Target, the SecDF P1 head subdomain domain-containing protein from bacteria: MRIWPGQFNLYFAPALALALLCGCQTDKNKSAVAALRVHIEVTVPTATSQTVSILRSTPMLATILTEAILTEADIAGARIINAPGGFALQIQFNENAAWILEQYSAANPGKHFAIFGQWGEKLKDGRWLSAPLITRRIADGVLTFTPDASRDEMDNLVLGLNNVAQKIRKGQLKTFR

Starting minibinder, 65 residues: MDELEKKFEKEAKKFKKEAKKKVPSKNAKYLDGIFIFDDDGAIAIIYFFDRENNQFYALILEFDD

Nothing was measured in the laboratory; every structure and effect described here was predicted by computer.

## Step 1: Ile36→Trp

Ile36, in the binder's first strand, rested against the target helix residues Lys167 and Ile168. Once Ile36→Trp was in the sequence, predicted affinity was lower, and the starting design remained the current lead. The variant could not be placed reliably on the target, possibly because the indole was too bulky to fit beside that helix.

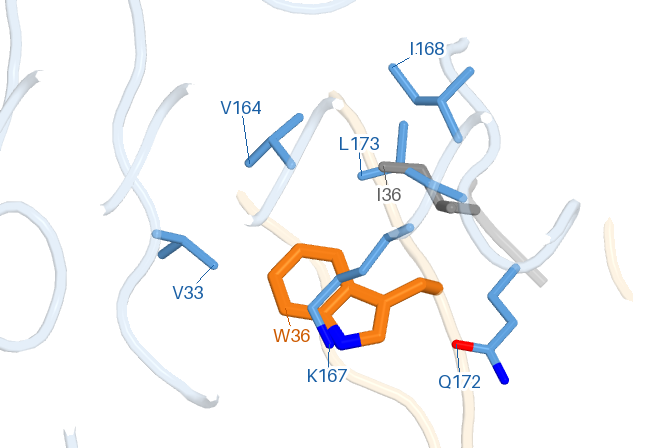
Ile36→Trp, with the old side chain gray, the new one orange, and target residues including Lys167 and Ile168 blue. These views use one predicted model apiece and draw its polar contacts as dashes; only those that persist from model to model count as bonds in the text.

## Step 2: Ile36→Lys, Arg51→Lys and Asn54→Ile

Ile36→Lys was combined with Arg51→Lys, at a loop residue that grazed the target, and Asn54→Ile, at a third-strand residue that touched target Val52 and hydrogen-bonded to the Thr51 backbone. This variant was predicted to leave the binder less able to bind and was dropped. No dependable binding arrangement emerged, and no single substitution could be blamed.

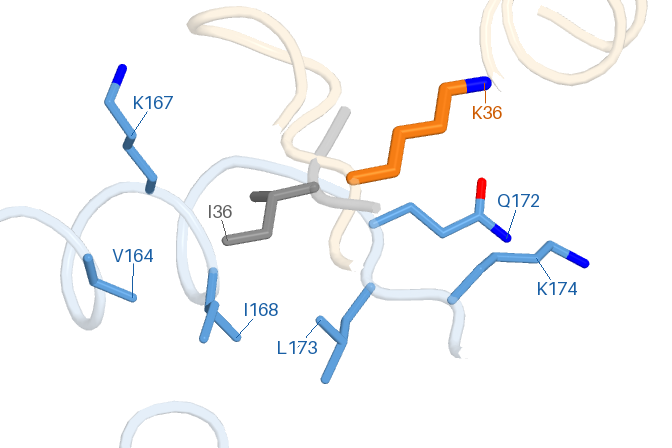
Ile36→Lys, overlaid on the earlier design's pose, near target Lys167 and Ile168.

## Step 3: Ala58→Asn

The backbone of Ala58, in the binder's third strand, hydrogen-bonded to target Gln118. Carrying Ala58→Asn, the binder was expected to attach less firmly, so alanine stayed. The variant's placement was uncertain; a larger, polar side chain may have hindered the close approach of this strand.

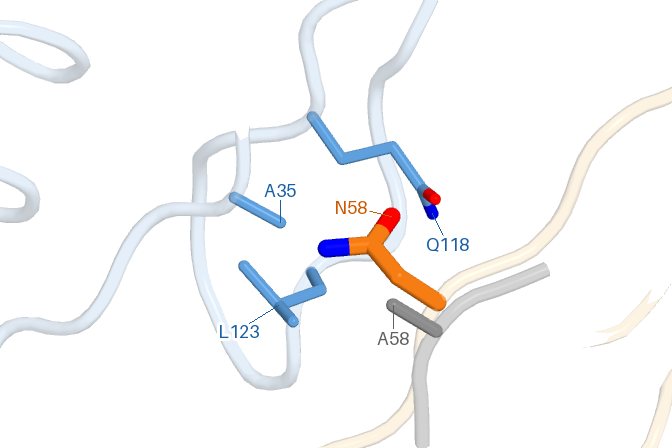
Ala58→Asn, overlaid on the earlier design's pose, near target Ala35, Gln118 and Leu123.

## Step 4: Tyr47→His

Tyr47, in the binder's second strand, lay against target Ala35, Arg37 and Glu72 and hydrogen-bonded to Glu72. The modelled complex bearing Tyr47→His was far tighter, and this variant became the current lead.

His47 still touched target Arg37 and now hydrogen-bonded to both Arg37 and Glu72. Its compact ring can donate and accept hydrogen bonds, which probably suited this oppositely charged pair. Elsewhere, binder Ile45 and Phe56 gained contacts, while the Tyr30 and Ile46 side chains no longer leaned on target Phe176.

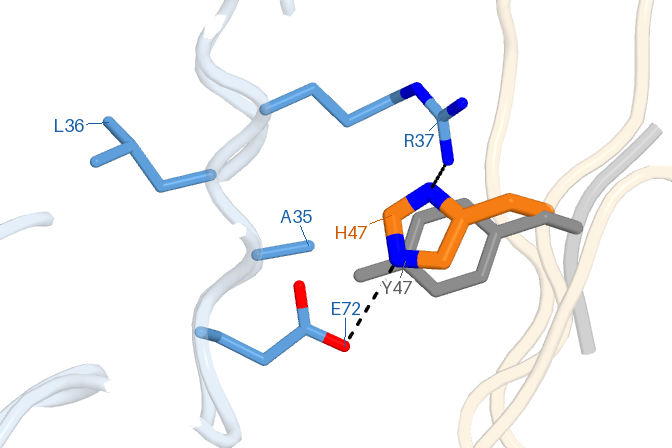
Tyr47→His with target Ala35, Arg37 and Glu72.

## Step 5: Asp32→Gln

Asp32, in the binder's first strand, formed a salt bridge with target Arg37 and touched Arg177. With Asp32→Gln in the sequence, computed affinity was essentially unchanged, and aspartate was kept. Gln32 only brushed target Thr71 and Phe176, while binder Phe8 reached target Lys174. The salt bridge therefore appeared dispensable.

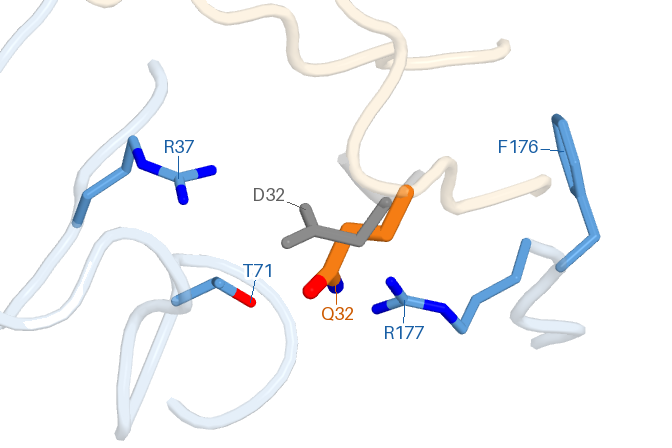
Asp32→Gln with target Arg37, Thr71, Phe176 and Arg177.

## Step 6: Asn54→His

Binder Asn54 hydrogen-bonded to the backbone of target Thr51. The Asn54→His variant was predicted to be about as able to bind as the current lead and was not adopted. His54 made the same hydrogen bond, which plausibly explained the tolerance.

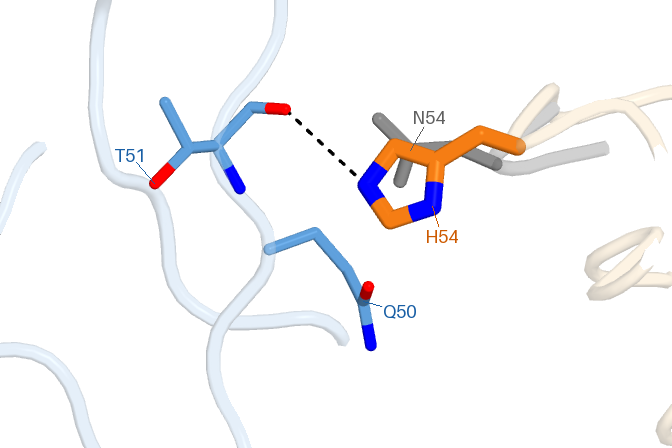
Asn54→His beside target Gln50 and Thr51.

## Step 7: Ile36→Leu

In the current lead, Ile36 still sat against target Lys167 and Ile168. Carrying Ile36→Leu, the binder was expected to attach far less firmly, and isoleucine was retained.

Leu36 touched target Ile168 and Leu173 but not Lys167, which also lost its salt bridge and packing with binder Asp38 and its hydrogen bond to the Gly41 backbone. Since the two side chains are isomers, the position of the branch, rather than hydrophobicity, probably mattered for holding these contacts together.

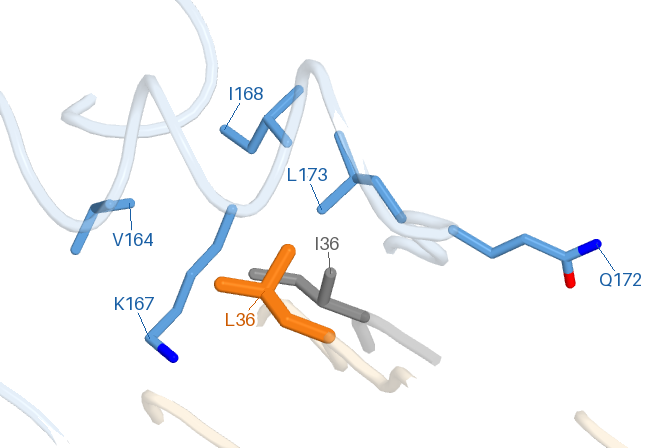
Ile36→Leu with target Lys167, Ile168 and Leu173.

## Step 8: Phe35→Val

Phe35, in the binder's first strand, paired backbone to backbone with target Lys174. The complex bearing Phe35→Val was predicted to be about as tight as before, leaving the current lead in place. Val35 preserved the pairing and touched target Phe176. Valine favors strands, and the backbone apparently mattered more here than the aromatic ring.

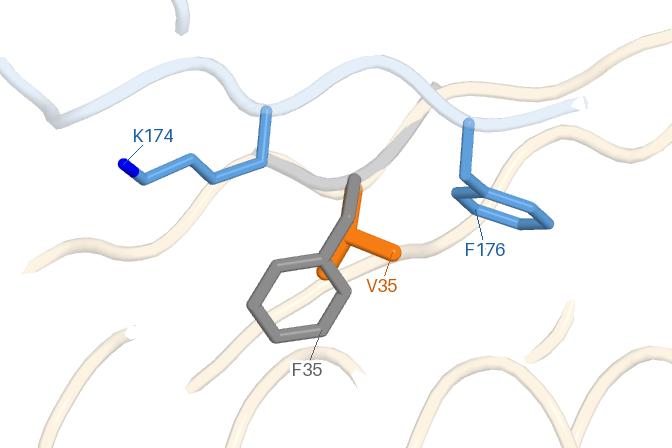
Phe35→Val beside target Lys174 and Phe176.

## Step 9: Phe15→Tyr

Phe15, in the binder's first helix, had no persistent contact with the target. Once Phe15→Tyr was introduced, predicted affinity stayed about level, and the substitution was set aside. Tyr15 likewise made no lasting contact, so its hydroxyl presumably had little to offer.

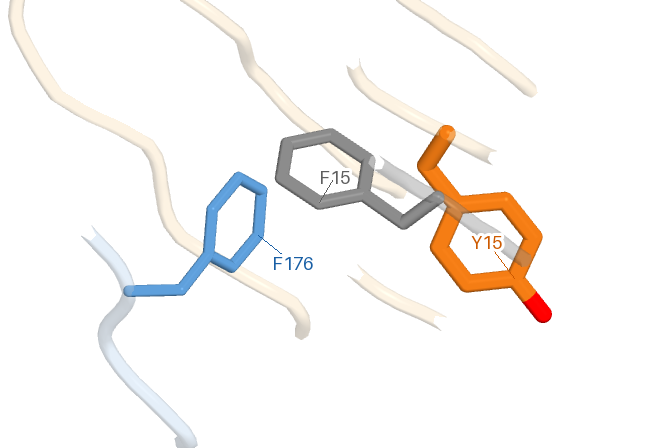
Phe15→Tyr with target Phe176.

## Step 10: His47→Arg

Binder His47 bridged target Arg37 and Glu72 through hydrogen bonds. The His47→Arg variant was predicted to leave the binder far less able to bind, so histidine stayed. Arg47 formed a salt bridge with target Glu72 and touched Thr71, but brought its positive charge close to Arg37. That repulsion likely outweighed the new attraction.

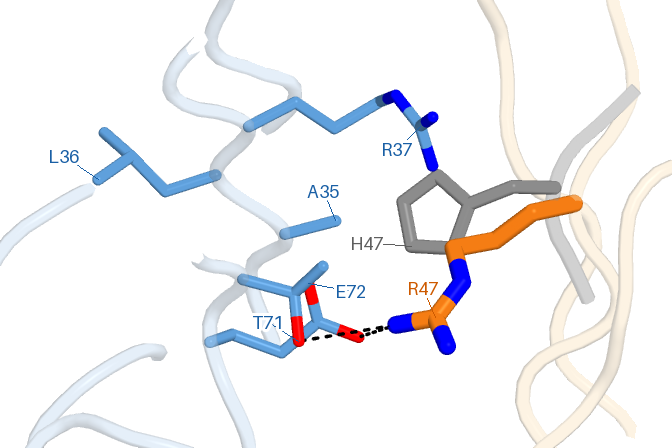
His47→Arg with target Arg37, Thr71 and Glu72.

## Step 11: Leu4→Arg, Tyr30→Val and Asn54→Phe

Leu4, in the binder's first helix, had no stable target contact, whereas first-strand Tyr30 hydrogen-bonded to the backbone of target Phe176 and touched Arg177. Binder Asn54 bonded to the target's Thr51 backbone. Carrying Leu4→Arg, Tyr30→Val and Asn54→Phe, the binder was expected to attach with similar firmness, and none was retained.

Neither Arg4 nor Val30 engaged the target consistently, and Phe54 merely skimmed target Gln50. Both hydrogen bonds seemed expendable, although renewed contact between binder Ile46 and target Phe176 may have compensated.

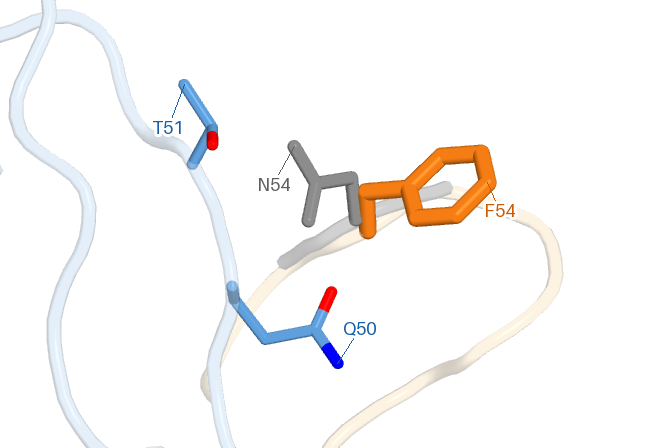
Asn54→Phe beside target Gln50 and Thr51.

## Step 12: Asp32→Trp

Binder Asp32 still paired with target Arg37 and lay against Arg177. The modelled complex bearing Asp32→Trp was far looser than with the current lead, and the variant was discarded. Trp32 rested on target Thr71 and Arg177, while binder Phe56 lost contact with target Phe116. Because glutamine had given up the salt bridge without penalty, bulk was the likelier cause.

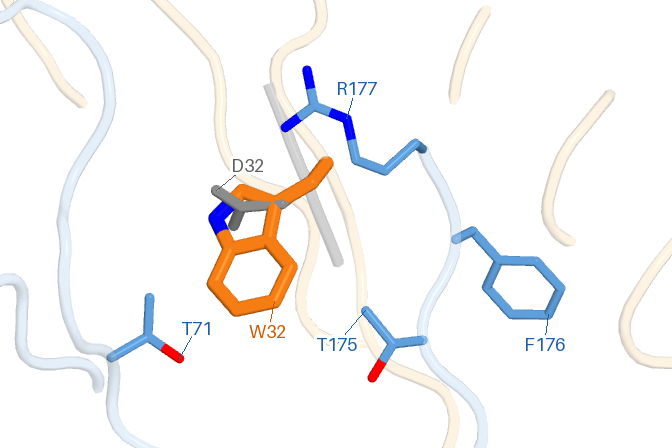
Asp32→Trp, with the earlier binder overlaid on the new pose, near target Thr71 and Arg177.

## Step 13: Phe37→Met

Phe37, in the binder's first strand, shared a backbone hydrogen bond with target Gln172. Once Phe37→Met was in the sequence, predicted affinity was higher, and the variant became the current lead.

Met37 kept that bond, and the gains appeared in the binder's first helix: Phe8 met target Leu173 and Lys174, and binder Ala12 also met Lys174. The flexible methionine may have let the helix settle closer, although its own contacts did not explain the improvement.

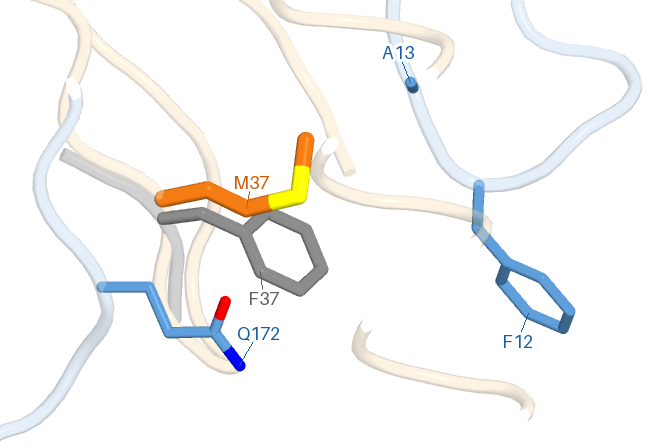
Phe37→Met, with the earlier binder overlaid on the new pose, near target Phe12, Ala13 and Gln172.

## Step 14: Phe49→Leu

Phe49, in the binder's second strand, leaned on target Gln50. The Phe49→Leu variant was predicted to bind about as well and was not carried forward. Leu49 maintained the contact, suggesting that it did not require an aromatic ring.

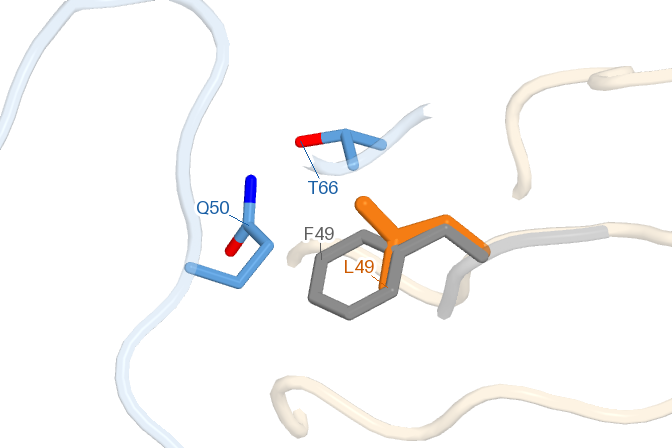
Phe49→Leu with target Gln50 and Thr66.

## Step 15: Ile60→Leu

Ile60, in the binder's third strand, nestled against the target loop residues Val33, Lys122 and Leu123. Carrying Ile60→Leu, the binder was expected to attach about equally firmly, and the current lead stood. Leu60 lost Lys122 but kept both hydrophobic partners, so this patch appeared less selective about shape than the site around binder Ile36.

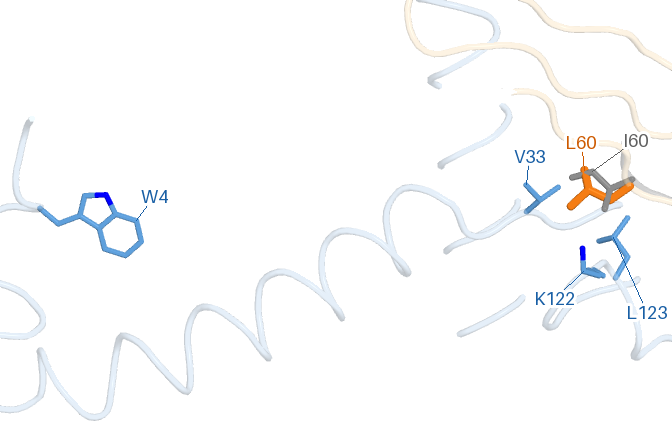
Ile60→Leu with target Val33, Lys122 and Leu123.

## Step 16: Lys29→Ile, Phe49→Tyr and Phe56→Thr

In the binder, first-strand Lys29 had no regular target contact, Phe49 touched target Gln50, and third-strand Phe56 lay among target Arg37, His39, Ile64, Thr66, Phe116 and Trp128. The complex bearing Lys29→Ile, Phe49→Tyr and Phe56→Thr was predicted to be tighter, and all three entered the current lead.

Ile29 made no sustained contact, and Tyr49 shifted to target Thr66. Thr56 touched target Arg37 and bonded to it through its own backbone, adding hydrogen bonds to target Gln50 and the Thr66 backbone. Binder Tyr57 reached target Phe116 and the Asn54 backbone bonded to target Gln50, while binder Asp32 lost its salt bridge with Arg37. These polar contacts may have more than replaced the lost aromatic packing, but no substitution was tested alone.

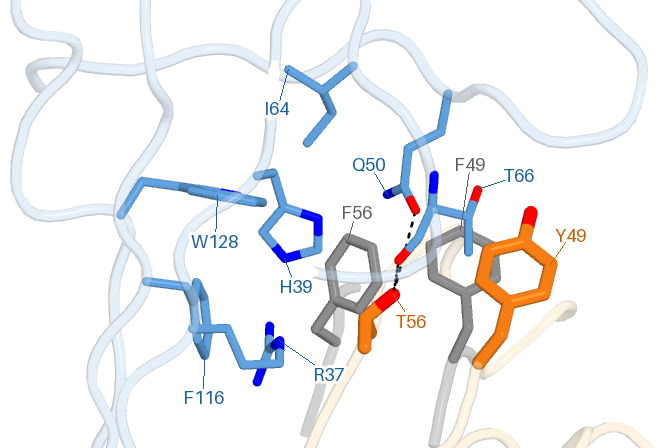
Phe56→Thr and Phe49→Tyr with target residues including Arg37, Gln50, Thr66 and Phe116.

## What the predictions favored

The best design carried Lys29→Ile, Phe37→Met, Tyr47→His, Phe49→Tyr and Phe56→Thr, and was predicted to bind far more tightly than the starting design.

Final sequence: MDELEKKFEKEAKKFKKEAKKKVPSKNAIYLDGIFIMDDDGAIAIIHFYDRENNQTYALILEFDD

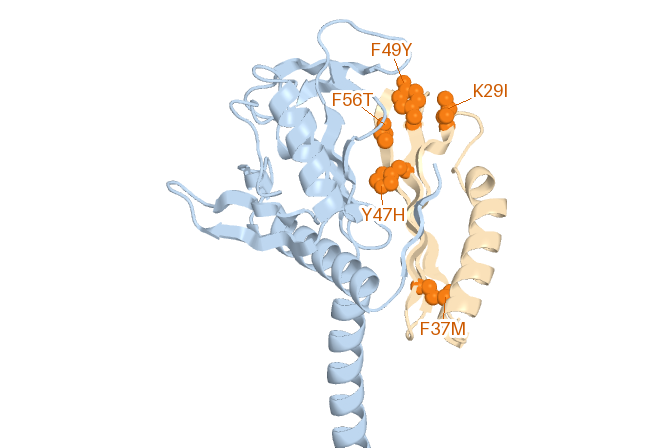
The final complex, with the target pale blue, the binder pale orange, and side chains that differ from the start as orange spheres.

The predictions favored a binder whose first strand paired, through the backbones of Gly33, Phe35 and Met37, with target Phe176, Lys174 and Gln172. Along that strand, position 35 accepted valine, position 37 did better with methionine than phenylalanine, and position 36 preferred isoleucine, with Asp38 nearby pairing with target Lys167.

The largest predicted gain came from histidine at binder position 47, a compact hydrogen-bonding residue facing target Arg37 and Glu72. On the third strand, the models favored a small alanine at 58, accepted either isoleucine or leucine at 60, and supported threonine at 56, at least alongside Ile29 and Tyr49. Binder positions 15, 49 and 54 tolerated the single substitutions tried. The predictions argued against leucine or tryptophan at 36, tryptophan at 32, asparagine at 58, and a positively charged arginine at 47 beside target Arg37.